The target is an N-acyl amino acid synthase FeeM domain-containing protein from Limnobacter sp.

Target sequence: MLSAAEKDFLRLDESLLPFRIIEAKTEFDLEQVARIRSVSYGRHLPALAETMKTPDANDYNPSYRSLLALSKLDGSCLGTVRIQIADAEHNENLQFEQSFSIPSALKQGKAAEIARLAIPQDKSSLSVRIMLIKAAYWYCRFSQVSHVFLCARRPLDRFYKGFDLRDLTPNGEFVNMAHIGDVPHRIFWFHTLEIEAHWKAISNPMYSLYTRTLHPDLLDNVQLRALMNEQFQRQQRCA

Starting minibinder sequence: MSEEEKEEKLAKKLEKLLDWIEAIDDDDDDDGDDDDDEADKIFIKLWRSLFSDENLKIIFKIFFKIFKKNKSS

Predicted starting complex, target first:
Amino acid sequence: MLSAAEKDFLRLDESLLPFRIIEAKTEFDLEQVARIRSVSYGRHLPALAETMKTPDANDYNPSYRSLLALSKLDGSCLGTVRIQIADAEHNENLQFEQSFSIPSALKQGKAAEIARLAIPQDKSSLSVRIMLIKAAYWYCRFSQVSHVFLCARRPLDRFYKGFDLRDLTPNGEFVNMAHIGDVPHRIFWFHTLEIEAHWKAISNPMYSLYTRTLHPDLLDNVQLRALMNEQFQRQQRCA
Amino acid sequence: MSEEEKEEKLAKKLEKLLDWIEAIDDDDDDDGDDDDDEADKIFIKLWRSLFSDENLKIIFKIFFKIFKKNKSS
Repeated sequence: MLSAAEKDFLRLDESLLPFRIIEAKTEFDLEQVARIRSVSYGRHLPALAETMKTPDANDYNPSYRSLLALSKLDGSCLGTVRIQIADAEHNENLQFEQSFSIPSALKQGKAAEIARLAIPQDKSSLSVRIMLIKAAYWYCRFSQVSHVFLCARRPLDRFYKGFDLRDLTPNGEFVNMAHIGDVPHRIFWFHTLEIEAHWKAISNPMYSLYTRTLHPDLLDNVQLRALMNEQFQRQQRCA
Repeated sequence: MSEEEKEEKLAKKLEKLLDWIEAIDDDDDDDGDDDDDEADKIFIKLWRSLFSDENLKIIFKIFFKIFKKNKSS
């Protein structure tokens, strides 16, 4: 049974997204992920990009999953992002922790690192970027991840600053990231359940775009599935 | 204002945002910029202007047209 919140959602016609986002599952999917990473990273980090021509060991590790944006027009891969989930109860660490320690208050239960965002440079890339990040956000929320971390090199950090995400370092200092070519990155974070209220309180456009607009083609309607799980849990507590 | 005129204004703002993003992605060795705070303020203002609730359907309509144009070439 769907809540009153679903009735308030701004639904876009299915034709407003010319692509869908899926989780990479087959070897063919992972090969497409690797090719997009190699091309995208090859512009700025050629040594790292050379190691990305085929799927890496983490692409086969169950702590990781990659998302693919696929064109509805011709089936081509438009971009990818990778999500690592680490559970503190199992002494698991995120990759960026090699280079910067997470304060203990932010490492309770499940945490995620969103990385390896790779989108071909063209005029259509902004919508793919926006929706890959939205899909990753709802994947994490559906998966009961509490804290999400994103590392961004200059100048892509400005994109996440527009989302009003919090800096992990004092004053937004950049840190050299060993797993990303030892290049300086800014580290952002947010809490999956608290960020919605924060965006609403400050009138950030992400409130409407990410939390009040349904896109069923993102990970088989993961947003709606997450909302239904959360509503069921609230009803059990109130009953 | 007609929907076509509103769409054209939003398309121009979106083009500015895309040009800004492409300039960022085309950086080869320039990691620092003393104007970071001003660039951030400009980005946030442009972002808020484009992705307001009233514009969302039109913005995604523009995105679809851009995709169609790129795939036809």

All structures and binding outcomes here are computational estimates, and none has been measured.

What happens when the starting binder takes D31W in a loop and F51A in helix 2?

Prediction: The variant is expected to be very harmful, and no reliable complex emerges. D31 has no stable contact to lose, whereas F51 rests against target I130, P205 and L209. Alanine probably leaves that nonpolar patch uncovered, though the new tryptophan could also matter.

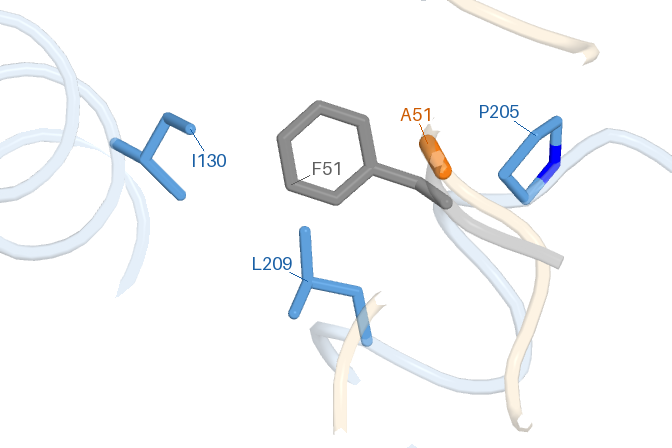
F51A overlaid on the earlier pose near target I130, P205 and L209, with the old side chain gray, the new one orange and target residues blue. Each close-up shows one of several predicted models, with close polar atoms joined by dashes; some don't hold up in repeat predictions, and the text doesn't count them.

How does the binder fare with F43H in helix 2 and F64W in helix 3?

Prediction: This pair is predicted to be helpful. F64 meets only target P18, while the larger tryptophan also reaches target L17 and hydrogen-bonds to the backbone of target L16. That may outweigh H43 giving up the phenylalanine's contacts with target R158 and F159. Both substitutions enter the parent sequence, the best design so far.

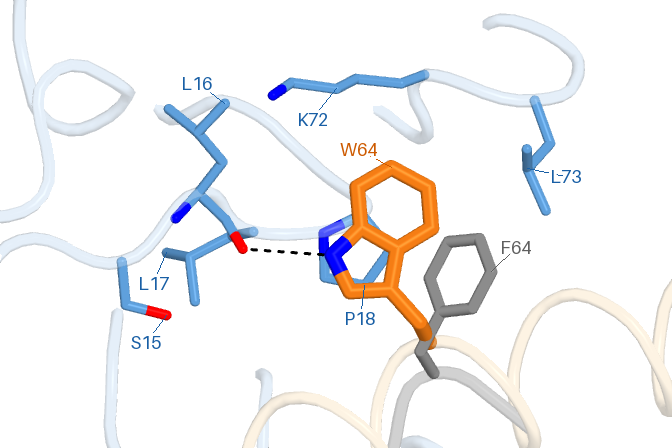
F64W beside target L16, L17 and P18.

What about L17I in binder helix 1, together with F51I?

Prediction: These substitutions are modelled as very harmful, leaving the binder's placement uncertain. In the parent, binder L17 touches target L126, and F51 covers target I130, P205 and L209. Isoleucine stays nonpolar, but its branch near the backbone may fit one or both sites poorly.

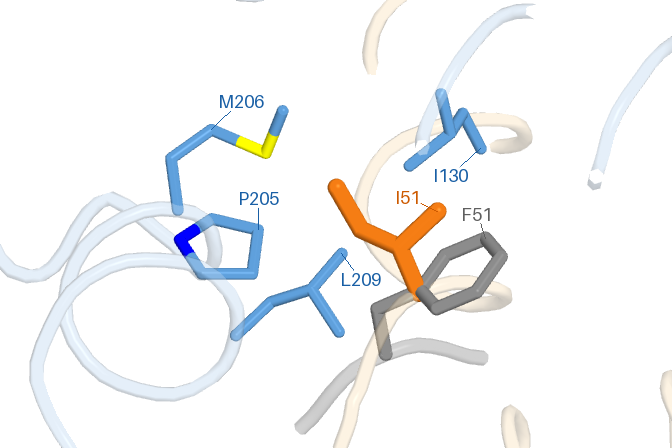
F51I with target I130, P205, M206 and L209.

What follows from D30K in a loop and F67Y in helix 3?

Prediction: The computed effect is harmful. Y67 keeps the ring's contacts with target P18, L73, L78 and S124 and adds a hydrogen bond to target S71. K30 forms a backbone hydrogen bond to target R154, which D30 only grazes. These contacts do not explain the setback.

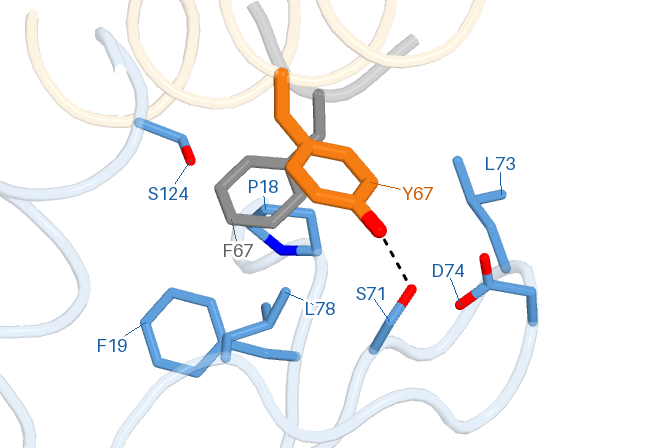
F67Y among target P18, S71, L73, L78 and S124.

How do R48K and F51H, both in helix 2, affect the binder?

Prediction: Together they are predicted to be very harmful, with no dependable binding arrangement. The parent's R48 forms a salt bridge with target D164 and lies against P205. Lysine keeps the charge with less reach, while histidine brings a polar ring to the greasy patch under F51. Either could be responsible.

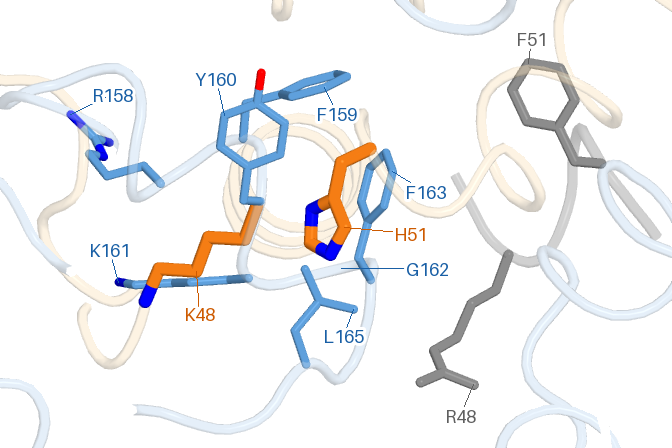
F51H and R48K overlaid on the earlier pose, with target R158 through F163 and L165.

What comes of I24T in a loop and K68E in helix 3?

Prediction: The variant is expected to be helpful, and it becomes the parent sequence. I24 leans on target R158, but T24 merely brushes target H44. E68 skims target L73, where K68 has no lasting contact. The gain may be indirect, since binder W20 now makes a backbone hydrogen bond to target R158 and binder E22 engages target Q121.

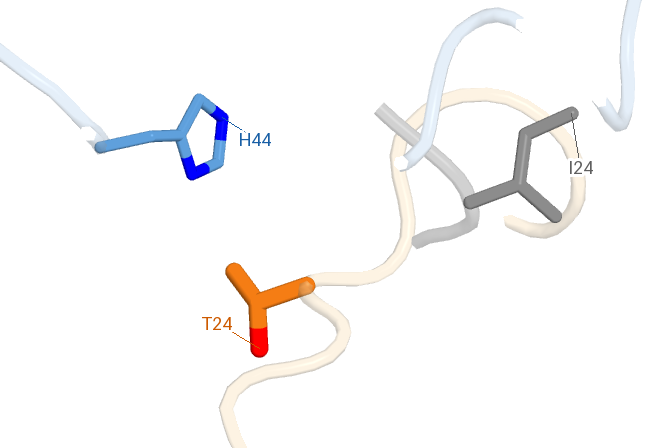
I24T near target H44, with the old binder overlaid on the new pose.

What is the effect of L18V in helix 1 with F60H in helix 3?

Prediction: The pair is modelled as harmful. The shorter V18 keeps target L126 but loses K123. H60 hydrogen-bonds to target H215 and stays near S15, yet surrenders the phenylalanine's contacts with target L17, M131, L209 and T213. This variant cannot separate the two losses.

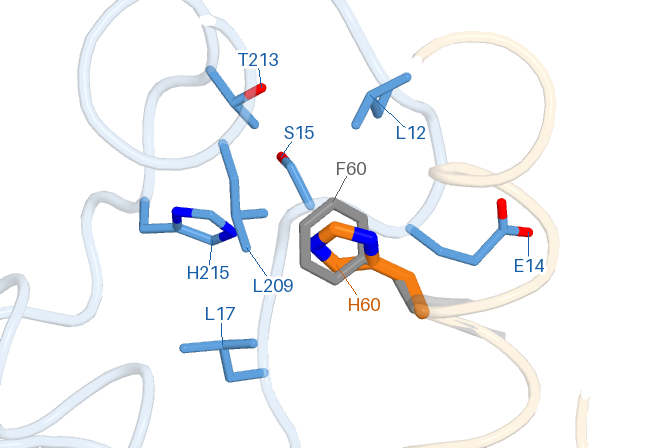
F60H with target S15, L17, L209, T213 and H215.

How does F67Y fare alongside D40Y in helix 2?

Prediction: This combination is predicted to be very harmful. Y40 still touches target K161 and hydrogen-bonds to its backbone, but the aspartate's salt bridge is gone. Y67 again bonds to target S71, and it trades target F19 for L73. The lost charge pair may be costly, and the hydroxyl may suit this largely nonpolar pocket poorly.

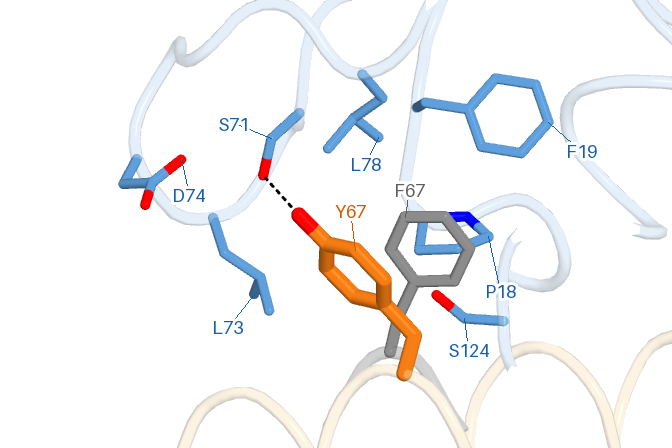
F67Y among target P18, F19, S71, L73, L78 and S124.

What if helix 3 takes both I66S and F67L?

Prediction: The expected result is very harmful. I66 sits against target K123 and S124, which the small serine hardly reaches. L67 keeps target P18 and gains L73 but loses F19, L78 and S124. Binder E22 also releases target Q121, suggesting that shrinking these neighbors loosens the surrounding interface.

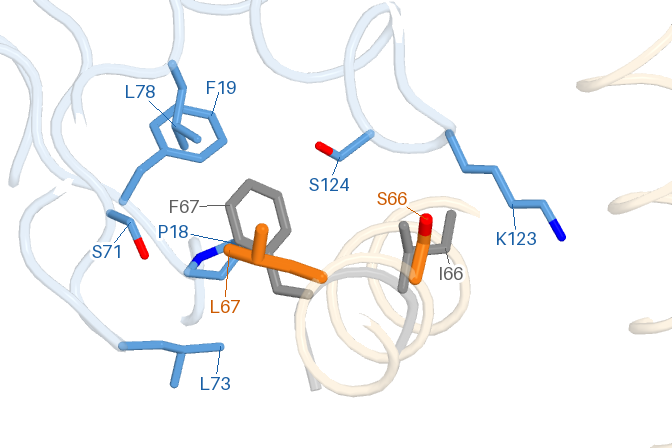
F67L and I66S near target P18, F19, L78, K123 and S124.

Where do A23V in a loop and F67V lead?

Prediction: They are computed to be harmful. V23 loses the alanine's faint contact with target P155 and R158. V67 touches target P18 and L73 but no longer F19, L78 or S124, so valine is probably too small for the space the ring fills.

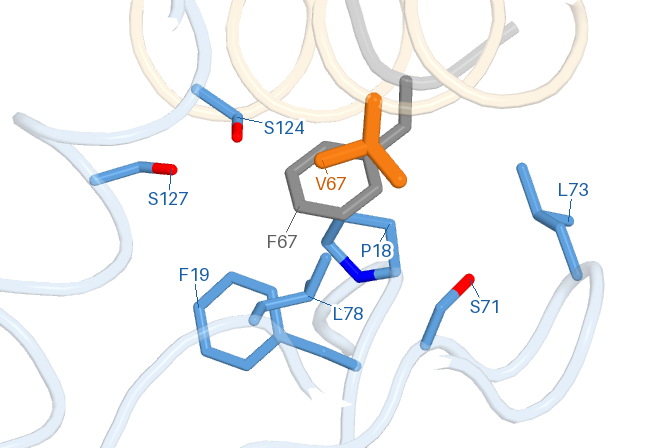
F67V with target P18, F19, L73, L78 and S124.

What happens with F51L and, in helix 3, D53E?

Prediction: Here the modelled effect is harmful. L51 retains target I130 and P205 but misses L209. E53 preserves the hydrogen bond to target S208 and also rests against that residue. Reduced coverage at position 51 is a plausible cause, although binder E22 also loses its hydrogen bond to target Q121.

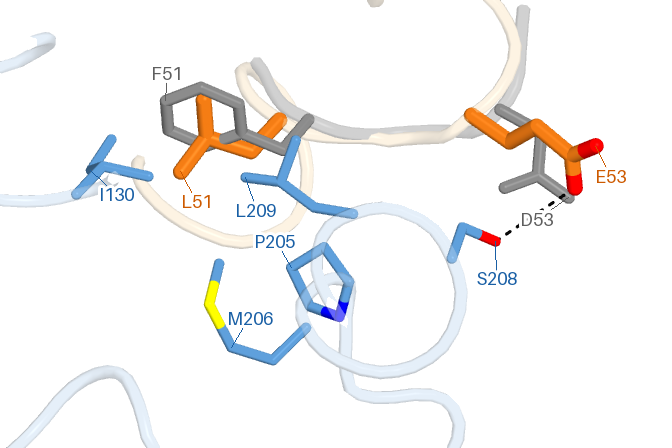
F51L and D53E beside target I130, P205, S208 and L209.

How does the binder respond to E22Q in helix 1 and R48L?

Prediction: Removing these charges is predicted to be harmful. Q22 keeps a hydrogen bond to target S125 but loses the one to Q121 and the salt bridge with R129. L48 still meets target P205 but cannot pair with D164 or hydrogen-bond to the I202 backbone. Charge pairing probably matters at one or both sites.

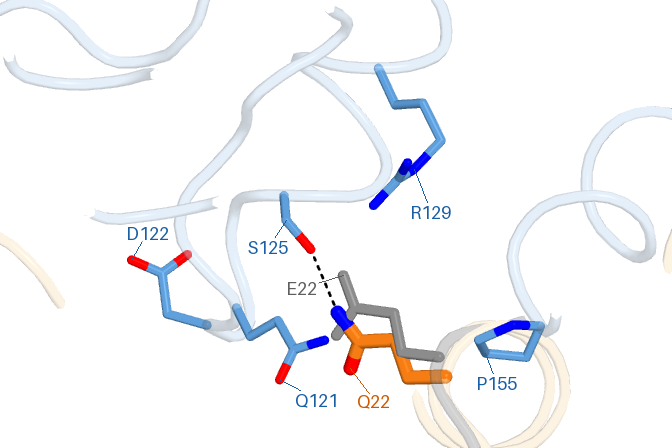
E22Q near target Q121, S125 and R129.

What results when F60H is combined with the loop substitution A23G?

Prediction: The variant is expected to be helpful, and both substitutions join the parent sequence. G23, like the alanine, only skims target P155 and R158. H60 again exchanges broad nonpolar contact for a hydrogen bond to target H215, and now also touches L10. Histidine can evidently be accommodated here, which casts suspicion on its earlier partner, L18V. Glycine may let the loop relax, but neither substitution is tested alone.

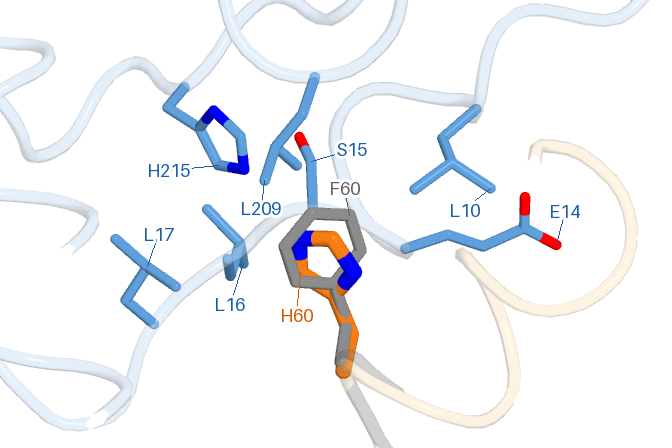
F60H with target L10, S15 and H215.

What do L18V and F67L do in this parent sequence?

Prediction: Their computed effect is harmful. V18 again loses target K123. L67 holds target P18, S71, L73 and L78 but gives up F19 and S124. Both side chains are smaller, and the likely cost is a less complete fit.

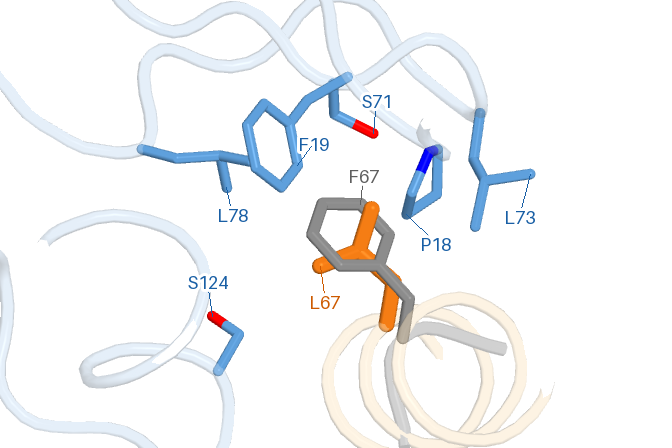
F67L among target P18, F19, S71, L73, L78 and S124.

And what of L14N in helix 1, paired with I66S?

Prediction: The pair is predicted to be very harmful. N14 still meets target L126 but offers a polar amide to a nonpolar side chain. S66 leaves target K123 and S124 and only grazes S125. Binder L18 loses target K123, and binder E22 again loses target Q121, hinting that I66 supports this region.

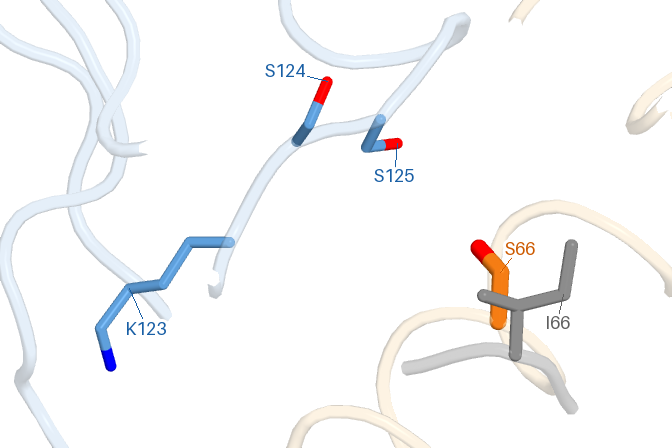
I66S beside target K123, S124 and S125.

The best design overall carries A23G, I24T, F43H, F60H, F64W and K68E. Its predicted binding is far better than that of the starting binder, and its interface is modelled with confidence.

Final sequence: MSEEEKEEKLAKKLEKLLDWIEGTDDDDDDDGDDDDDEADKIHIKLWRSLFSDENLKIIHKIFWKIFEKNKSS

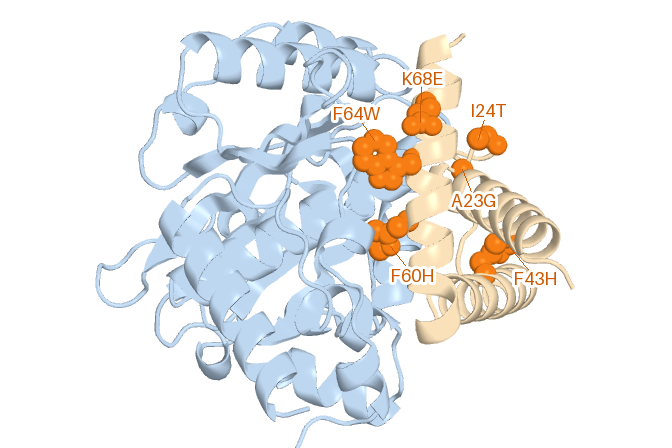
The final complex, with the target pale blue, the binder pale orange and side chains that differ from the start as orange spheres.

For this target, the predictions favor large nonpolar side chains at several binder positions: F51 over target I130 and P205, F67 in the pocket around target P18, F19 and L78, and W64 along target L16 to P18. Binder W47, never varied, covers target I130, F159, F163 and M206. Binder L14, L17 and L18 gather around target L126, while I66 meets target K123 and S124.

Among polar contacts, the predictions favor keeping binder E22, D40 and R48 opposite target R129, K161 and D164, respectively, and they allow histidine at position 60 beside target H215. They disfavor variants that shrink positions 18, 51, 66 or 67, put tyrosine at 67, or remove those charges. Because every substitution comes paired with another, these single-position preferences remain inferences.